Researcher: The target is a DUF3793 domain-containing protein from Desulfosporosinus: MPEQLYLNDIEHLEELVAWAMNAASQDKKLFLIESLAPLVLGKKPSVLLNVFFENPEEWETFKKLLFQHNALQIRVIRKLNGRLQVMFYHRHLLDSVLRQDPILAFLKALSYPETYSLDNYLCFLQQKIISLEFPDEIGVFLGYPLKDVLGFMGLLPLPYIRTQGWRIYGDEKLSNEIYESCRQARNTMKIIAQKIVLWPPK

The starting design is an 81-residue minibinder: MRRRFSIETEARIIASMLKILLKALEGSNSELTRKIREILEKFKEIRRSGDDEDSEEILEELKEALKEIWEEIEKARRRRR

Structure prediction before any mutation:
């Protein structure tokens, strides 16, 4: 598989942070970038966020910066109360997660389309989100371990351990690794923001 | 804690998962494969009869089978790390 050369994930995150620090409502935009940092750094397959941009041109500018990495994509789920509910995702990473046999089996058992494609599965998830019944299975799209999603739904009889980002069941090792990976990504974002305060770009 | 699904719905979800997961496990654990196939056949028979007490019993058997195949899959994942 040929891989295209893109901006370094760190450089991409740096550009997003720099944009947020020079924008109106800096705190809100920095929180947005912090929430996206695990996705941008390839540690999380998707993030679901409600976003609001007072100036529509800021939304378009943000999307242009985000799409400099051509694997990152969005799906606008709906608009409620002036806010956009948006799924941000890494096309290749999310596809690889959903194609894992146990995850695909689980989603098909929940009536997801028999023929898998990323777009079909995202469309089906979107319809469930809109339908007033929140899909508990969204956790696998967000990169939570399947065991924790199945445990939460009562389908896999594992003991509840604790809540740390999500409800953790059974063997903690994988859950701890995923949590720590995302924490390190958010910390990298914070370090970048500190550096920009000291050495602001022009 | 409230039940998210009826007993029948939970059983159908778990049975569907087991059928797919058996394909992934094929050839690596013949005893577990046989056990799960027997549970799936028992489930089909109970669905035809409609006995409520058998439905609760088979649901518990299906959940334990899912736990067993899950543990087998987790062992394989740990060896790759």
């Amino acid at each position: 598989m040929p891989e295209q050369l893109y901006l370094n994930d760190i450089e991409h995150l740096e550009e997003l942070v720099a944009w947020a620090m020079n924008a109106a409502s800096q705190d809100k935009k920095l929180f947005l970038i912090e929430s996206l940092a695990p996705l941008v750094l390839g540690k999380k397959p998707s993030v679901l966020l409600n976003v609001f941009f007072e100036n529509p041109e800021e939304w378009e500018t943000f999307k242009k910066l985000l799409f400099q990495h051509n694997a990152l994509q969005i799906r606008v789920i709906r608009k409620l109360n002036g806010r956009l509910q948006v799924m941000f995702y890494h096309r290749h990473l999310l596809d690889s997660v959903l194609r894992q046999d146990p995850i695909l089996a689980f989603l098909k058992a929940l009536s997801y389309p028999e023929t898998y494609s990323l777009d079909n599965y995202l469309c089906f998830l979107q319809q469930k989100i809109i339908s007033l019944e929140f899909p508990d299975e969204i956790g696998v799209f967000l990169g939570y371990p399947l065991k924790d999603v199945l445990g939460f739904m009562g389908l896999l009889p594992l003991p509840y351990i604790r809540t740390q980002g999500w409800r953790i069941y059974g063997d903690e090792k994988l859950s701890n690794e995923i949590y720590e990976s995302c924490r390190q990504a958010r910390n990298t974002m914070k370090i970048i923001a500190q550096k920009i305060v000291l050495w602001p770009p022009k | 804690m409230r039940r998210r699904f009826s007993i029948e719905t939970e059983a159908r979800i778990i049975a569907s998962m087991l059928k797919i997961l058996l394909k992934a496990l094929e050839g690596s654990n013949s005893e577990l494969t046989r056990k799960i196939r027997e549970i799936l056949e028992k489930f089909k028979e109970i669905r035809r009869s409609g006995d409520d007490e058998d439905s609760e019993e088979i649901l518990e058997e299906l959940k334990e089978a899912l736990k067993e195949i899950w543990e087998e899959i987790e062992k394989a994942r740990r060896r790759r790390r």

How does it sit?

Modeller: Binder helices 1 and 3 cover two helical stretches of the target, around F106 and L150, and the loop from G154 to P157. The contact is largely hydrophobic, with salt bridges from binder R4 to target D136 and binder R78 to target D171. Residues I number above 100 are the target's, and the rest are the binder's. Every structure and binding outcome here is computed, not measured.

Researcher: K63 hydrogen-bonds to the G154 backbone and rests on P157. Is K63R worth pursuing?

Modeller: No, it is predicted to bind worse. Arginine loses the hydrogen bond and only grazes the loop, though I13 gains L155. Its broad guanidinium group may fit here less well than lysine's compact tip.

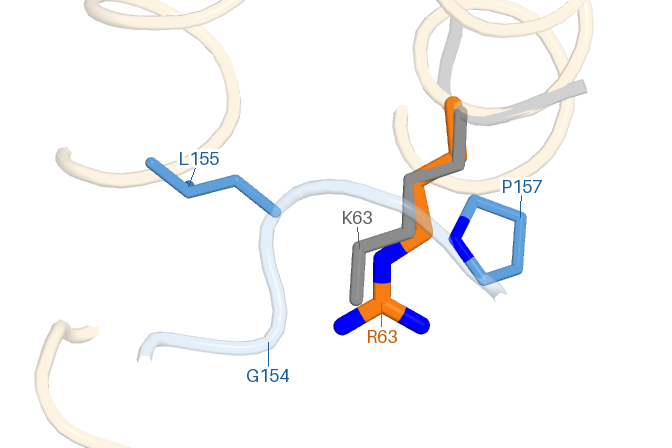
K63R beside target G154, L155 and P157, with the old side chain gray, the new one orange and the target blue. Here and below, any dashes link polar atoms that lie close in one sampled model; a bond that most other predictions lack is treated as absent in the text.

Researcher: E64 has no steady target contact. How do you rate E64R?

Modeller: Equivalent in the predictions. Arginine finds no partner either, which probably explains why reversing the charge matters so little.

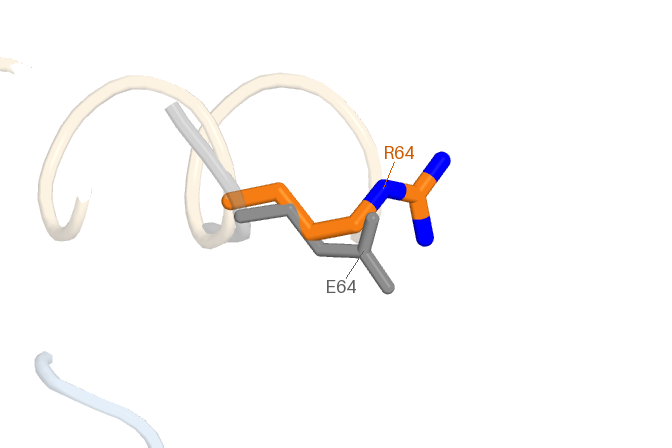
E64R, with no target residue near enough to draw.

Researcher: R4 pairs with D136 and touches F152 and M153, K63 meets the loop, and L66 lies against L156. Do R4V, K63F and L66F together enhance affinity?

Modeller: No, predicted affinity is greatly diminished, and no reliable pose emerges. Losing polar contacts or crowding the loop with aromatic rings could be responsible, but the edits cannot be separated.

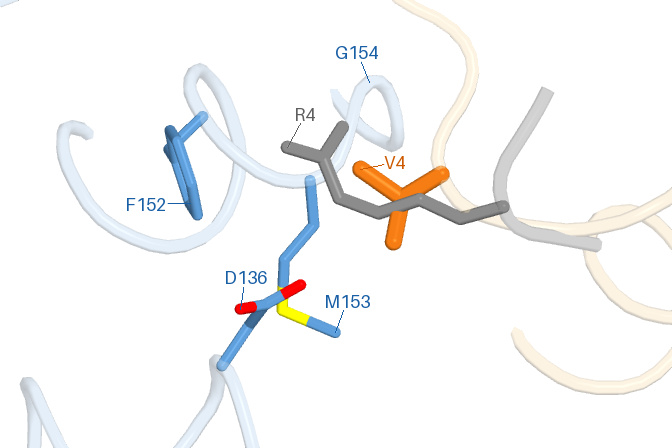
R4V with target D136, F152, M153 and G154.

Researcher: A24 touches D101. Is A24R worth pursuing?

Modeller: Not for binding, which is predicted to be unchanged. Arginine adds a salt bridge to D101, but an ion pair at the rim may barely repay the cost of shedding water.

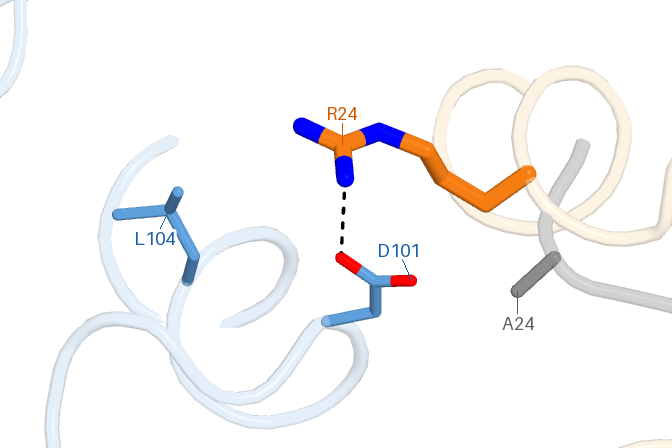
A24R with target D101 and L104.

Researcher: F5 contacts M153, E10 contacts L155, and R81 has no steady partner. Evaluate F5N, E10D and R81K together.

Modeller: A better binder by prediction, and it becomes the parent sequence. D10 still meets L155, while N5 and K81 make no lasting contact and R4 loses D136, F152 and M153. These contacts don't explain the gain, and no single edit can take the credit.

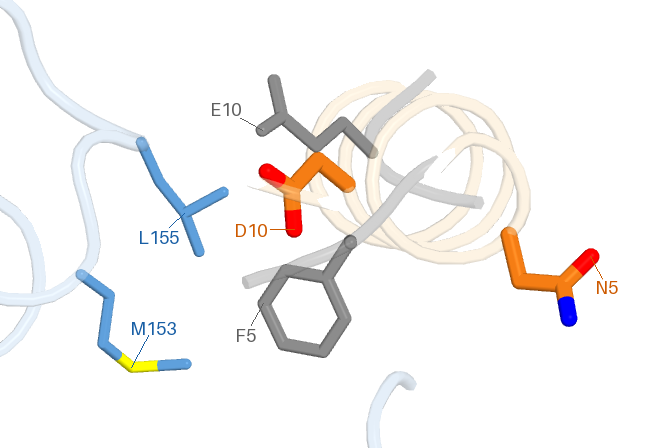
E10D and F5N with target M153 and L155.

Researcher: R2 is free of the target, R12 grazes A109, and K67 rests on P157. Do R2K, R12Q and K67L improve affinity over the new parent sequence?

Modeller: No, computed affinity is comparable. L67 touches L156 as well as P157, W70 loses L150, and neither K2 nor Q12 engages. Leucine can plausibly stand in for the hydrocarbon part of lysine.

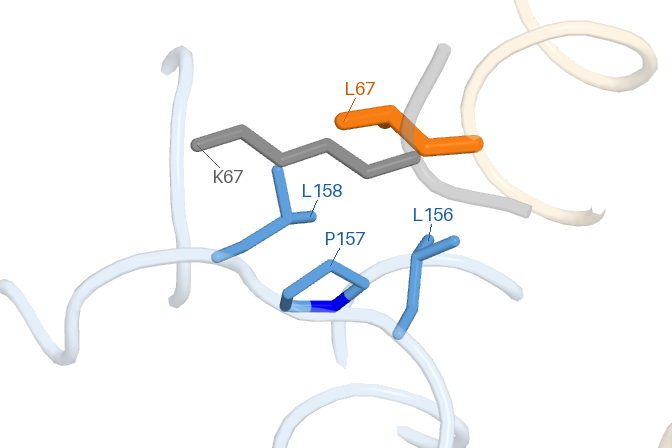
K67L with target L156, P157 and L158.

Researcher: D10 touches L155, R12 grazes A109, and I13 sits against A109 and L110. Is a variant with D10E, R12K and I13L worth pursuing?

Modeller: No, it is predicted to bind far worse. E10 keeps L155, K12 has no steady contact, and L13 and L66 both gain L155, while W70 loses L150. Leucine's different branching might disturb the packing, but no edit is isolated, and W70 loses that same contact harmlessly in the previous variant.

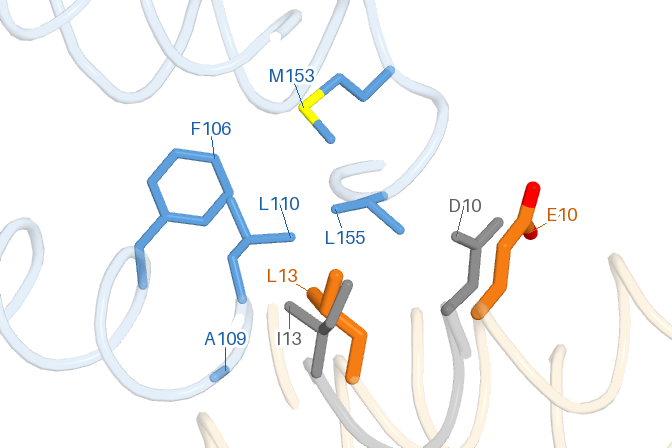
I13L and D10E with target F106, A109, L110, M153 and L155.

Researcher: D10 meets L155, L66 meets L156, and W70 spans L146, K147, L150 and L156. What is the verdict on D10Y, L66F and W70R?

Modeller: A much worse binder in the predictions, with no dependable pose. Replacing tryptophan's broad ring with a charged group on a hydrophobic patch is a likely cause, though either new aromatic could contribute.

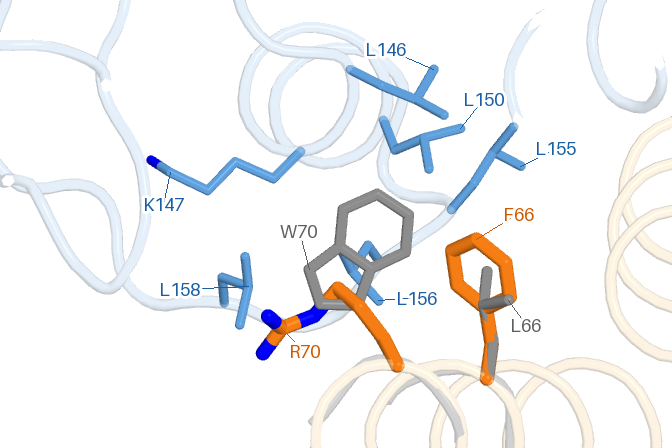
W70R and L66F overlaid on the earlier pose, with target L146, K147, L150, L155, L156 and L158.

Researcher: R2 makes no steady contact. Does R2V alone enhance affinity?

Modeller: No, modelled affinity is comparable. Valine stays clear of the target too, so this position seems to lie outside the interface.

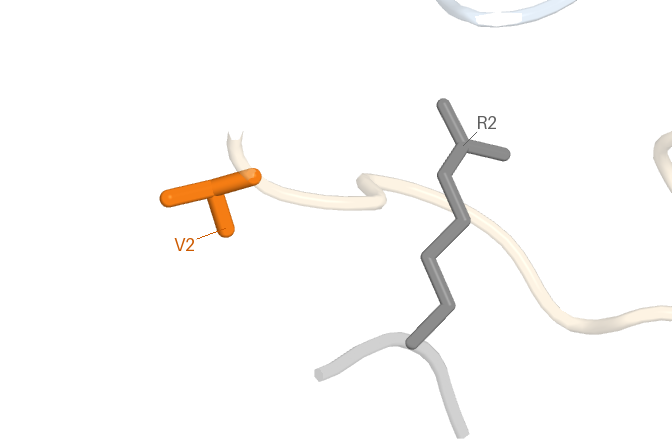
R2V, with the old binder overlaid on the new pose and no target residue close enough to show.

Researcher: M17 lies against F106 and L150. Is M17F worth pursuing?

Modeller: Yes, it is predicted to bind better and is carried forward. F17 keeps both contacts and adds A105, while L66 gains L155. A rigid aromatic ring probably fills this hydrophobic space between the target's helices more fully than flexible methionine.

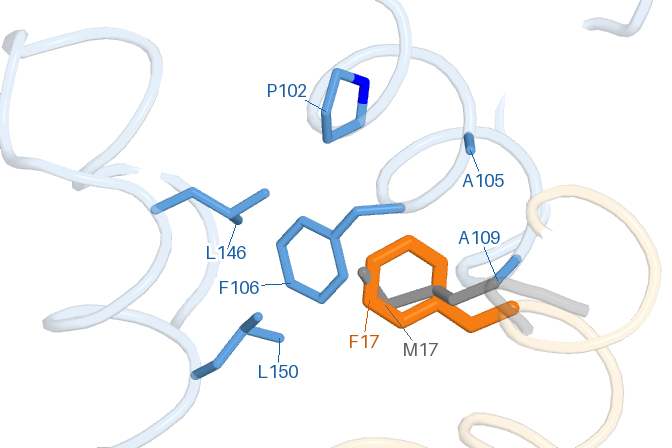
M17F with target P102, A105, F106, A109, L146 and L150.

Researcher: R4 now lacks a steady partner. Is R4K better, worse or equivalent?

Modeller: Equivalent, as modelled. Lysine keeps the charge and also finds no partner, so there is apparently little to gain or lose.

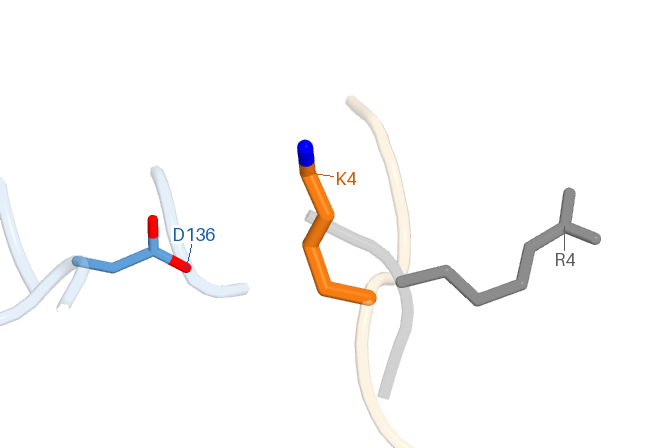
R4K with target D136.

Researcher: R3 touches E133 and hydrogen-bonds to the F134 backbone. Does R3K raise affinity?

Modeller: No, predicted affinity is comparable. Lysine keeps E133 but drops the hydrogen bond, and F17 picks up A109. That peripheral bond seems to contribute little.

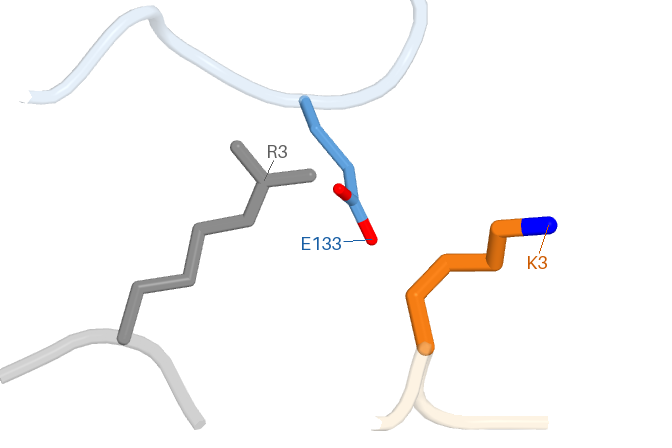
R3K with target E133, the old binder overlaid on the new pose.

Researcher: D10 rests on L155. Is D10K worth pursuing?

Modeller: Yes, it is predicted to bind better, giving a new parent sequence. K10 touches G154 as well as L155, and I20 gains A109. Lysine's long hydrocarbon stem may cover the leucine better, and its positive charge may suit the nearby backbone carbonyls more than an acid does.

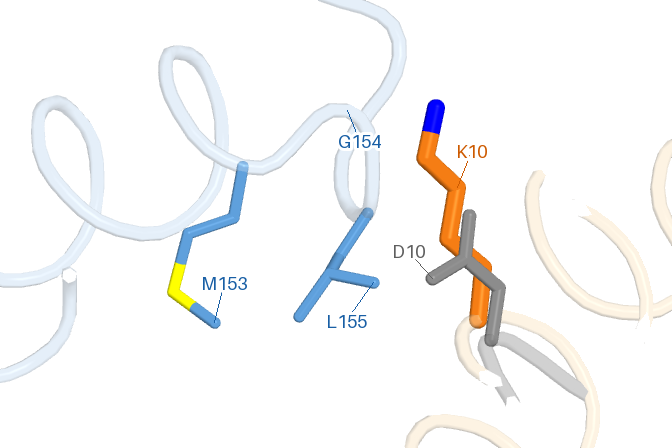
D10K with target M153, G154 and L155.

Researcher: N5 has no lasting target contact. Evaluate N5Y.

Modeller: The prediction is an equivalent binder. Tyrosine hydrogen-bonds to D136 and touches M153, and R4 regains its salt bridge to D136. As with the earlier changes near the N-terminus, contacts here appear to count for little.

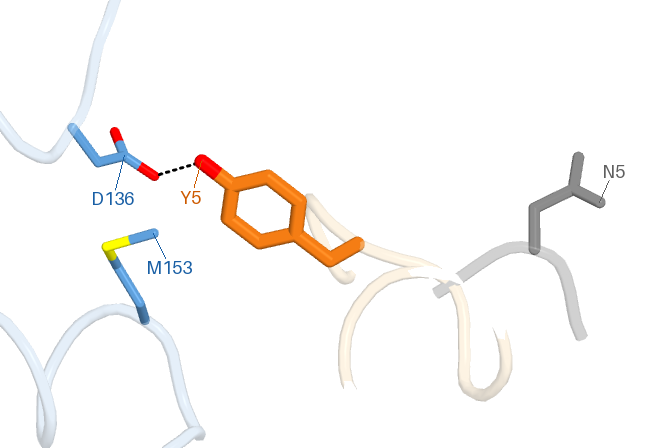
N5Y with target D136 and M153, the old binder overlaid on the new pose.

Researcher: S16 touches A109, while L25 and helix 2's E38 have no steady target contact. Do S16R, L25I and E38R enhance affinity?

Modeller: No, it is expected to be comparable. R16 keeps A109 and hydrogen-bonds to S111, while I25 and R38 stay unengaged. The new bond may be too exposed to water to help.

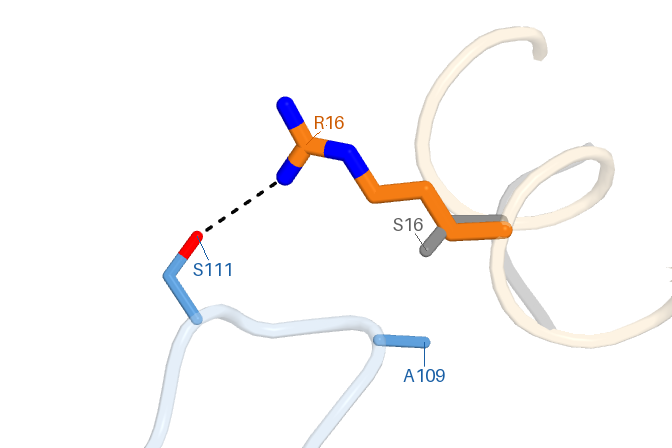
S16R with target A109 and S111.

Researcher: L66 now sits against both L155 and L156. Is L66K worth pursuing?

Modeller: No, it is predicted to bind far worse, without a trustworthy pose. This single edit probably forces a charge against the target's leucines, where little can compensate for its lost hydration.

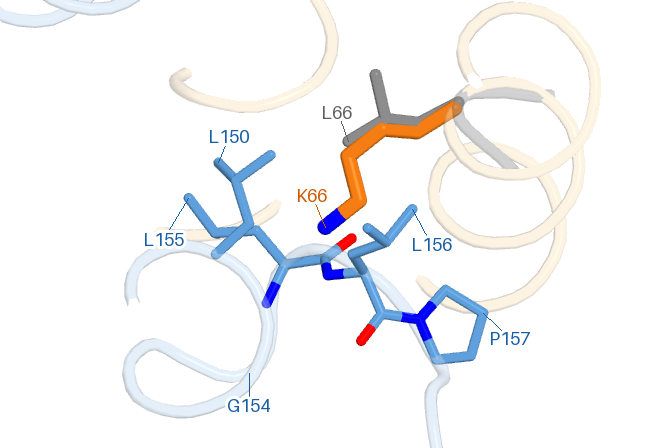
L66K overlaid on the earlier pose, with target L150, G154, L155, L156 and P157.

Researcher: L21 grazes A105, E64 grazes P157, and L66 contacts L155 and L156. How do L21M, E64S and L66F fare together?

Modeller: They make a far worse predicted binder. M21 settles against A105, S64 makes no steady contact, and I73 gains P102. F66 trades L156 for L150, which F17 loses, suggesting the rings compete for space. Every variant containing L66F fares badly, but each has other edits, so its role remains an inference.

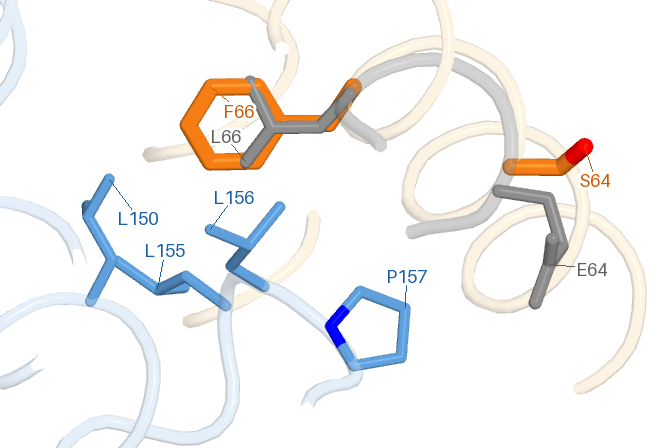
L66F and E64S with target L150, L155, L156 and P157.

Researcher: R4 has no steady partner in the parent sequence. Does R4K enhance affinity now that K10 is present?

Modeller: No, computed affinity is again comparable. Lysine remains unengaged, which fits a position of little importance.

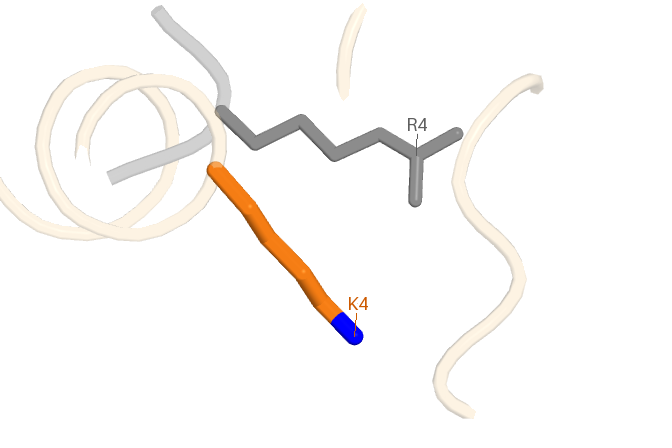
R4K, with no target residue within drawing range.

Researcher: Which design is best overall?

Modeller: The one carrying F5N, E10K (by way of D10), M17F and R81K. It is predicted to bind far better than the start, with a confidently modelled interface.

Its sequence is: MRRRNSIETKARIIASFLKILLKALEGSNSELTRKIREILEKFKEIRRSGDDEDSEEILEELKEALKEIWEEIEKARRRRK

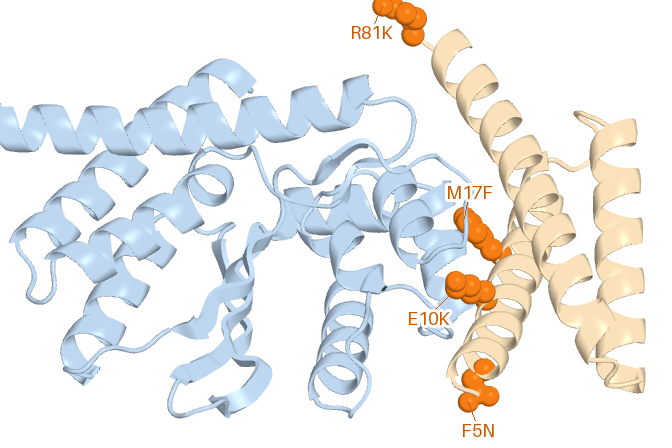
The final complex, with the target pale blue, the binder pale orange and side chains that differ from the start as orange spheres.

Researcher: What does this target want from a binder?

Modeller: The predictions favor closely fitted hydrophobic packing from both binder helices. On helix 1, they prefer phenylalanine to methionine at 17, against A105, F106, A109 and L150. Around it, I13 meets L110, I14 meets L155, S16 meets A109, and I20 covers A105, K108 and A109. Position 10 does better with lysine than aspartate beside G154 and L155.

On helix 3, they favor leucine at 66 against L155 and L156, and lysine over arginine at 63 beside P157, which K67 also touches. W70 lays a broad ring over L146, K147, L150 and L156, although its importance, like that of I13, is only suggested by combined edits.

The clearest thing to avoid is lysine at 66. Extra bulk there, a charge at 70 and leucine at 13 are also suspect. Added salt bridges and hydrogen bonds around the rim bring no predicted gain.